# Fitting a minibinder to a helix of a cytochrome c domain protein

A glycine marked this site, leaving a gap among the side chains of a target helix, with an isoleucine and a leucine one turn along and glutamates beyond them. The target was a cytochrome c domain-containing protein from Alphaproteobacteria, and the binder was a helical miniprotein of 70 residues. Binding was never measured, and every structure and outcome here is a computed prediction.

Target sequence: MKMRRVLATIAVLSLAQNRVLAQEMSYGETEFLASCAVCHGEDGKGHGPLAPELVRQPADLTRLSDRNGGDFPYNRVFAVIDGRYTVPGHGNREMPVWGRQFLEQDVKMYGPSGGEILTTERIHELTGYVQSIQR

Starting binder: MIMSREEYLDEATDYSVEVIKEMKYLKDNGLDKEKFDKDLEFLKFVLPSLKKRIPNAYKYLNEIKKEKLV

Co-folded model of the target and the binder:
Amino acid sequence: MKMRRVLATIAVLSLAQNRVLAQEMSYGETEFLASCAVCHGEDGKGHGPLAPELVRQPADLTRLSDRNGGDFPYNRVFAVIDGRYTVPGHGNREMPVWGRQFLEQDVKMYGPSGGEILTTERIHELTGYVQSIQR
Amino acid sequence: MIMSREEYLDEATDYSVEVIKEMKYLKDNGLDKEKFDKDLEFLKFVLPSLKKRIPNAYKYLNEIKKEKLV
């Protein structure tokens, strides 16, 4: 609470601001690159390094608004990423059930209610990132 | 089963208010630094989505961070 702690806080905020202004990625972009790009590609067009190993080519995620009359199908994209409640292909889908995978870790840290909220936010961040790459 | 974004934001807001109350209690009583730090990490993750719903919470969280538990 003394002058040294205030100065350290200011310095940390300045470094974080520089990274945000220059090159900091959102959580949604970071998670997309870590978890999705291996199949969908870093550009989201469906040609990631694992795409040839899949039975079905991964979707071109940059054209979802175009294929939906110009409106981004937010709730549908969210539900597909989540995967816990989609009926067709749930056990057959080659895309992981991210709602389950995130929830397993988030519940361990924050319990059932906090874990569900955090998991839901991660999927919103991913959905928002997919929305941001529409052409 | 899938909540709308607005329904989600409502639930996340209610939950986050309770987390803020818990952090205040823990700080004021010097209790459970591990729980305080977990609550802080939770809020740092969800509060950006909640800025319009609890605008004062973001300011309050920043004030709490300036007075770290010892």

Each candidate was made by substitution in the parent, meaning the best binder up to that point, and was compared with it.

## The aromatic residues of helices 1 and 2

The first candidate combined tyrosine 15 to leucine with lysine 68 to threonine, and was strongly disfavored by the calculation. In the parent, Tyr15 on binder helix 1 lay against target Ser113, Gly114 and Ile117 and hydrogen-bonded to the glycine's backbone, while Lys68, in a binder loop, had no lasting contact. The candidate could not be placed reliably on the target. Losing the ring was the likelier cause, though this pair alone could not show it.

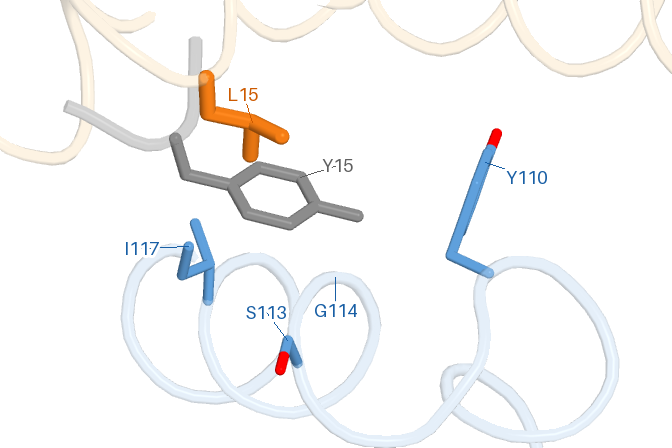
Tyrosine 15 to leucine, overlaid on the parent's pose, with the old side chain gray, the new one orange and target Tyr110, Ser113, Gly114 and Ile117 blue. The close-ups each come from a single predicted structure, whose polar contacts are dashed; only those that persist from model to model count as bonds in the text.

Changing tyrosine 8 to serine and phenylalanine 42 to leucine was also heavily disfavored. Binder Tyr8 had touched target Ile117, Thr120, Glu121 and His124, with hydrogen bonds to Glu121 and the Ile117 backbone. Phe42, on binder helix 2, had covered target Tyr110, Gly114 and Ile117. No dependable complex emerged, perhaps because both helices gave up buried surface at once.

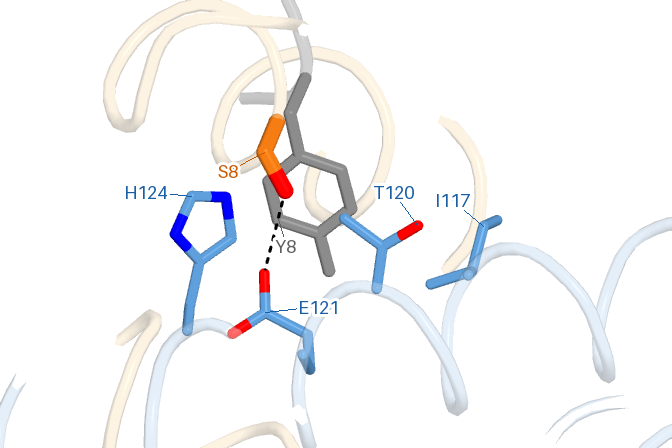
Tyrosine 8 to serine, beside target Ile117, Thr120, Glu121 and His124.

The calculation disfavored tyrosine 8 to alanine paired with phenylalanine 45 to tyrosine. Binder Ala8 only grazed target Thr120 and His124. Tyr45 kept the old ring's contacts with target Tyr27, Leu118 and Arg122, left Glu121 and hydrogen-bonded to Glu31. Binder Arg5 traded its hydrogen bond to target His124 for a salt bridge with Glu125, which binder Ser49 also reached. The new polar contacts may not have repaid the loss of Tyr8, but neither substitution was tested alone.

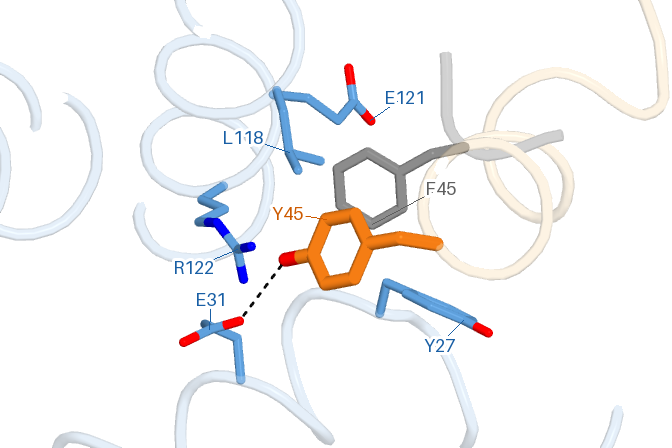
Phenylalanine 45 to tyrosine, among target Tyr27, Glu31, Leu118, Glu121 and Arg122.

## Helix 1 and the loop before it

On its own, tyrosine 15 to phenylalanine was disfavored. The ring still rested on target Ser113, Gly114 and Ile117, but without a hydroxyl it could not hydrogen-bond to the Gly114 backbone. That bond seemed to be worth something in the starting pose.

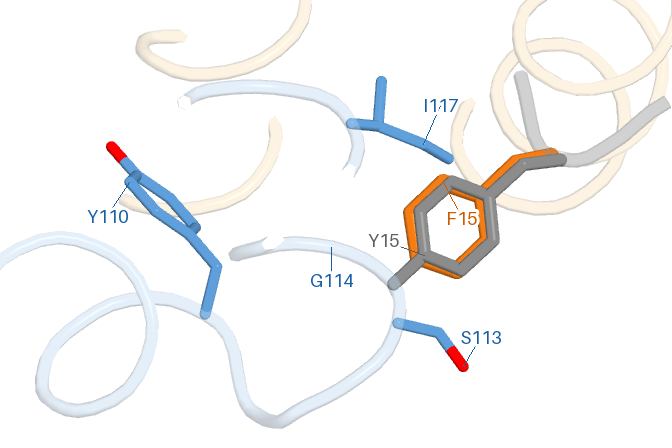
Tyrosine 15 to phenylalanine, facing target Tyr110, Ser113, Gly114 and Ile117.

The calculation was indifferent to serine 4 to threonine. Neither residue made a persistent target contact from this binder loop, so the parent was retained.

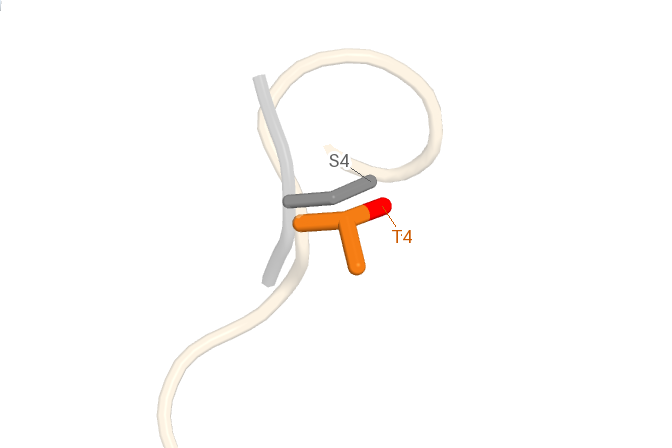
Serine 4 to threonine, with no target residue near enough to draw.

Tyrosine 15 to leucine, now by itself, was strongly disfavored. Again there was no reliable placement, so this substitution was enough to account for the first candidate's result. A flat ring can lie close to the backbone that a glycine exposes, and branched leucine probably could not cover target Gly114 in the same way.

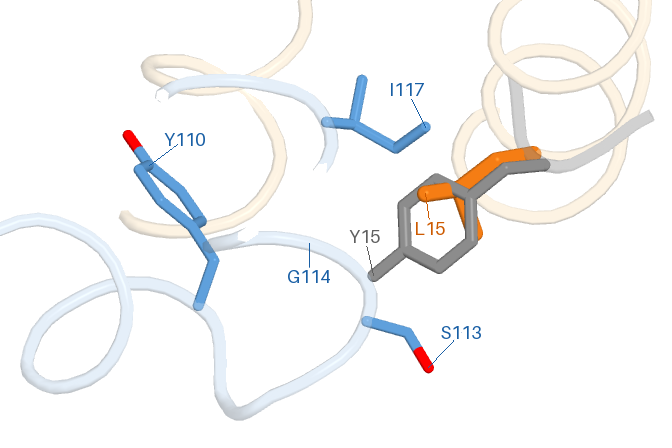
Tyrosine 15 to leucine, near target Tyr110, Ser113, Gly114 and Ile117.

Serine 4 to threonine returned alongside arginine 5 to tyrosine, and the calculation favored the pair. Binder Thr4 still had no steady partner, and Tyr5 only brushed target His124, which the arginine had leaned on and hydrogen-bonded to. The binder shifted, bringing its Ala12, Val46 and Ser49 against target Ile117, Leu118 and Glu121, respectively. Binder Ile2 left target Phe78, and binder Tyr8 stopped packing against target Glu121 and His124.

Since Thr4 alone had been neutral, Tyr5 was the likelier cause, apparently acting through the new pose more than through its own contacts. Both substitutions passed into the new parent.

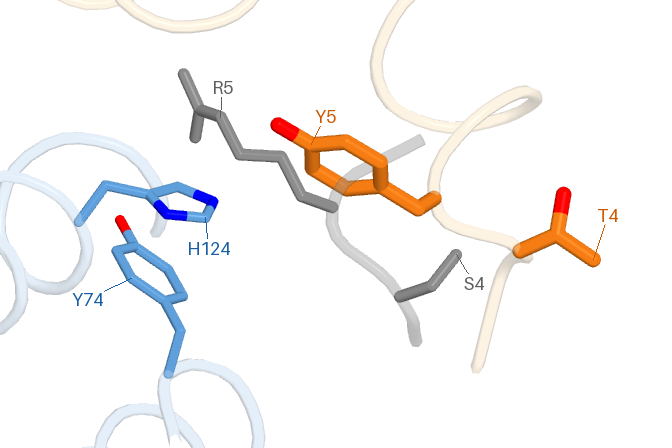
Arginine 5 to tyrosine and serine 4 to threonine, with target Tyr74 and His124.

## Around target Gly114 and Glu121

A candidate carrying tyrosine 15 to aspartate and lysine 44 to glutamine was sharply disfavored. Binder Tyr15 had still covered target Ser113, Gly114 and Ile117, though now without its hydrogen bond, whereas binder Lys44 had no regular partner. The model found no convincing complex. A short carboxylate is costly to strip of water and covers little surface, which made aspartate the main suspect.

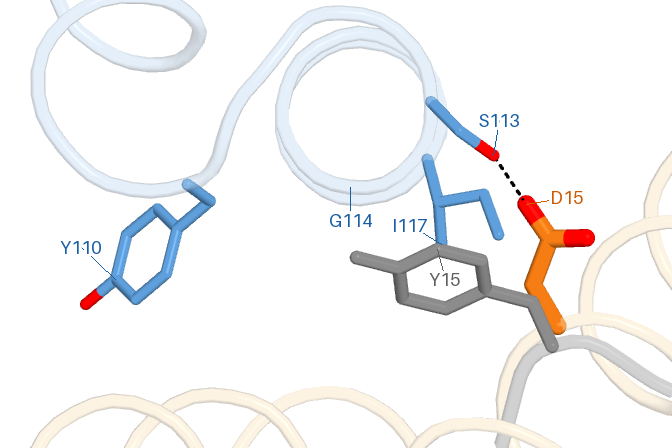
Tyrosine 15 to aspartate, opposite target Tyr110, Ser113, Gly114 and Ile117.

Leucine 50 to histidine, on helix 2, was disfavored by a wide margin. The leucine had rested against target Glu121, but the more polar histidine held no contact. As the pose moved, binder Ser49 lost its packing against target Glu121 and Glu125 and its hydrogen bond to the latter. Binder Ile2 reached target Ala79 and binder Tyr8 regained packing on target Glu121 and His124, apparently too little to make up for loosening helix 2.

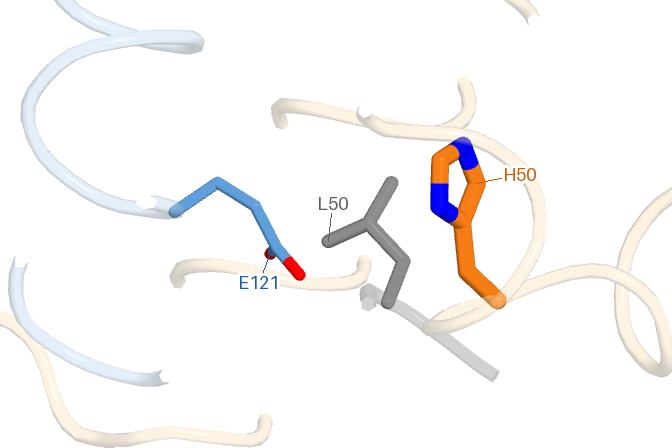
Leucine 50 to histidine, beside target Glu121.

The calculation strongly disfavored tyrosine 15 to isoleucine. With the ring gone from target Ser113, Gly114 and Ile117, the binder's position became uncertain. Like leucine, isoleucine is hydrophobic but not flat, which suggested that shape mattered here as well as greasiness.

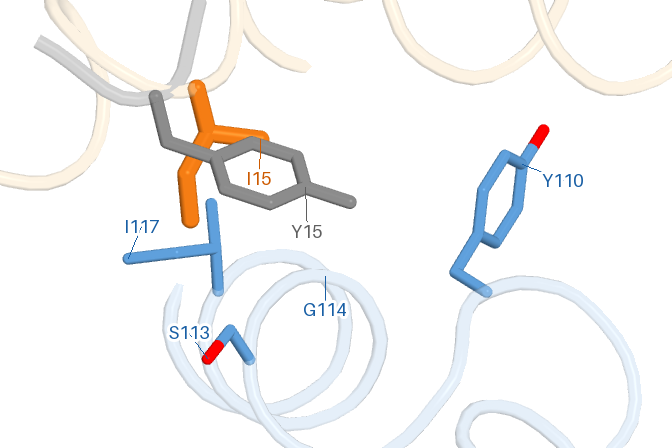
Tyrosine 15 to isoleucine, with target Tyr110, Ser113, Gly114 and Ile117.

Together, glutamate 11 to phenylalanine and tyrosine 15 to phenylalanine were favored by the calculation. Binder Glu11 had made no stable contact, but in the shifted pose Phe11 settled on target Ser113 and Ile117. One turn along helix 1, Phe15 kept the tyrosine's contacts with target Ser113, Gly114 and Ile117.

Phe15 had been disfavored in the starting design, but this parent had no hydrogen bond there to lose. The added ring at position 11 plausibly supplied the gain by widening the nonpolar patch, although it was never isolated. Both substitutions were carried forward.

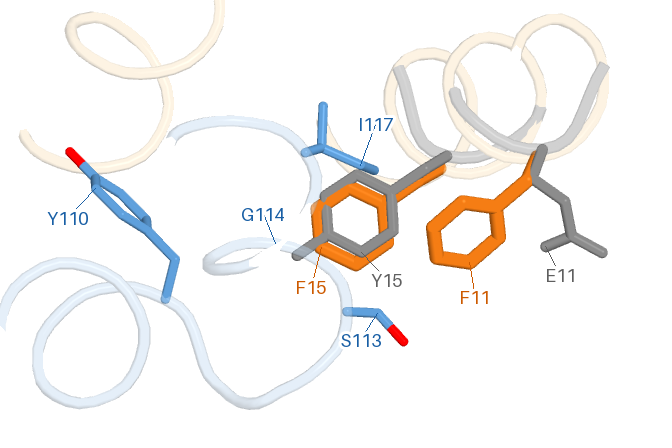
Tyrosine 15 to phenylalanine and glutamate 11 to phenylalanine, with the old binder overlaid on the new pose by target Tyr110, Ser113, Gly114 and Ile117.

## The rim of the interface and helix 3

Aspartate 10 to glutamate plus aspartate 14 to glutamate was neither favored nor disfavored. Binder Asp10 had skimmed target Val6, and binder Asp14 had formed a salt bridge with the target's Arg5. The pose moved and the longer side chains kept neither contact, so these peripheral interactions probably counted for little. The parent stayed.

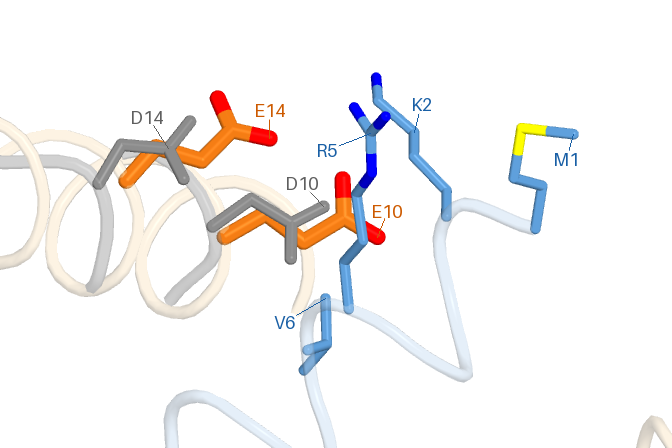
Aspartate 10 to glutamate and aspartate 14 to glutamate, near target Met1, Lys2, Arg5 and Val6.

On helix 3, tyrosine 60 to phenylalanine was heavily disfavored. Neither ring had a steady target contact, yet the binder moved: its Val46 slid from target Leu118 to Glu121, and its Ser49 lost packing on target Glu121 and the hydrogen bond to Glu125. Direct contacts did not explain this result, though the hydroxyl may have supported the binder's own fold.

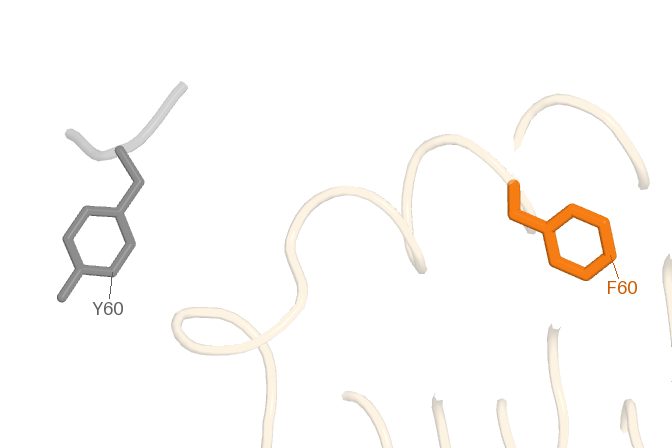
Tyrosine 60 to phenylalanine, with the old binder overlaid on the new pose and no target residue close enough to show.

## Helix 2 and the neighboring face of helix 1

Phenylalanine 45 to histidine was strongly disfavored by the calculation. The phenyl ring had fitted among target Tyr27, Leu118, Glu121 and Arg122, whereas histidine reached only Tyr27 and Leu118. In the altered pose, binder Val46 left target Leu118, and binder Ser49 again lost its packing on target Glu121 and its bond to Glu125. Glutamate and arginine have nonpolar stems, which the larger, less polar ring presumably covered better.

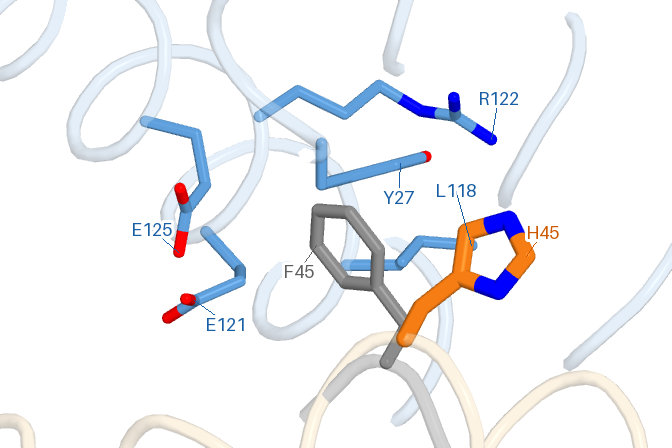
Phenylalanine 45 to histidine, among target Tyr27, Leu118, Glu121, Arg122 and Glu125.

The calculation favored aspartate 39 to tryptophan. The aspartate had no consistent partner, but the broad indole reached target Tyr110, and the pose adjusted so that binder Phe42 also met target Leu118. Extending the aromatic face of helix 2 probably buried more nonpolar surface. This candidate became the parent.

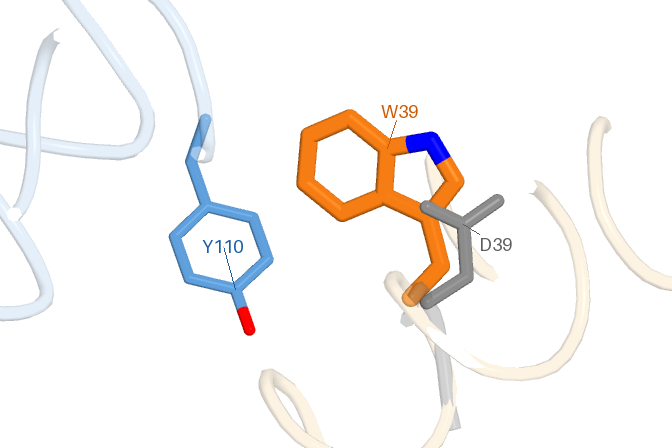
Aspartate 39 to tryptophan beside target Tyr110, with the old binder overlaid on the new pose.

Combining phenylalanine 42 to alanine with lysine 52 to arginine was sharply disfavored. Binder Phe42 had spanned target Tyr110, Gly114, Ile117 and Leu118, and binder Lys52 had made a salt bridge with target Glu125. No trustworthy pose remained. Because arginine keeps the positive charge, the hole left by alanine was the more plausible cause, though the two were not separated.

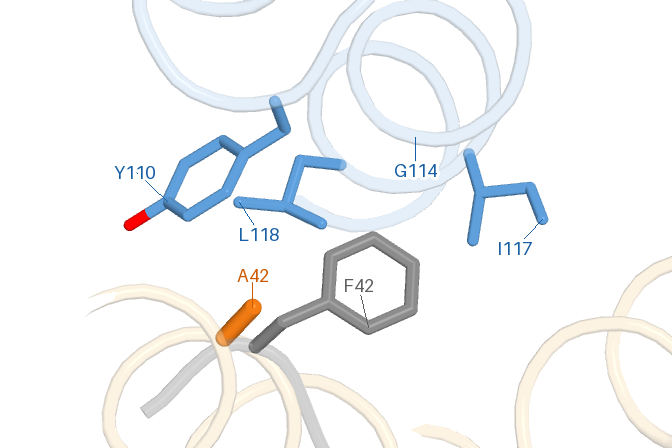
Phenylalanine 42 to alanine, facing target Tyr110, Gly114, Ile117 and Leu118.

Phenylalanine 15 to tyrosine with lysine 44 to glycine was disfavored by a large margin. Binder Tyr15 kept the ring's packing and added hydrogen bonds to the backbones of target Tyr110 and Gly114, while Gly44 lost the lysine's glancing touch on target Val20. The pose changed, bringing binder Tyr5 and Tyr8 against target His124 and Glu121, respectively. Meanwhile binder Phe42 and Val46 left target Leu118, and binder Phe45 left target Glu125. Glycine may have destabilized helix 2, or the hydroxyl may have drawn the binder out of position.

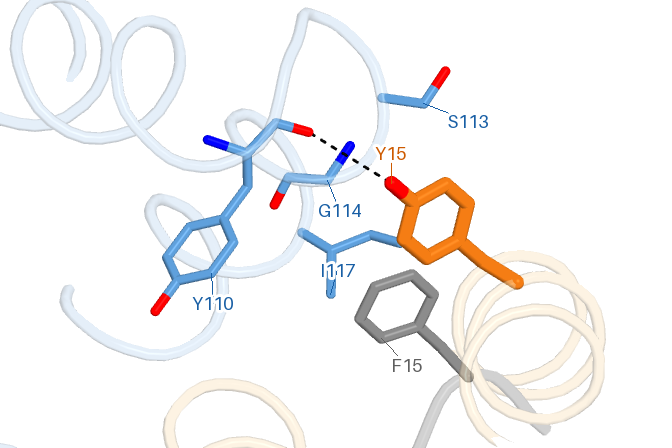
Phenylalanine 15 to tyrosine, against target Tyr110, Ser113, Gly114 and Ile117.

## The whole interface

The best design was the candidate that introduced Trp39, which also inherited Thr4, Tyr5, Phe11 and Phe15. The calculation strongly favored it over the start, and its interface was predicted with confidence.

Final binder: MIMTYEEYLDFATDFSVEVIKEMKYLKDNGLDKEKFDKWLEFLKFVLPSLKKRIPNAYKYLNEIKKEKLV

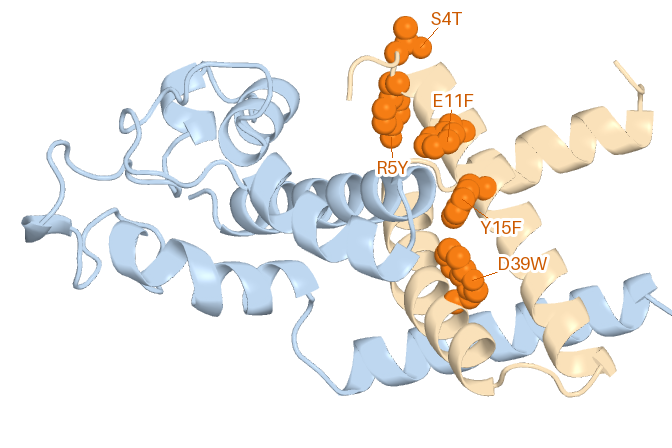
The final complex, with the target pale blue, the binder pale orange and side chains that differ from the start as orange spheres.

The predictions favored aromatic cover over the target helix from Tyr110 to Leu118. Binder position 15 needed a flat ring over target Gly114, with tyrosine preferred at the start and phenylalanine present in the best design. Trp39 extended that cover, as did Phe11. Keeping binder Tyr8 and Phe42 was also favored, though the evidence for positions 8, 11 and 42 came only from paired substitutions.

Farther along, the favored designs kept binder Phe45 against target Tyr27 and Leu118, and binder Leu50 against target Glu121. In the final model, binder Ser49, Lys52 and Arg53 met target Glu121 and Glu125 with a hydroxyl and positive charges.

The predictions argued against branched aliphatic residues, and probably aspartate, at binder position 15, small side chains at 8 or 42, histidine at 45 or 50, and removal of the Tyr60 hydroxyl. Extra hydrogen bonds did not rescue candidates that gave up central packing.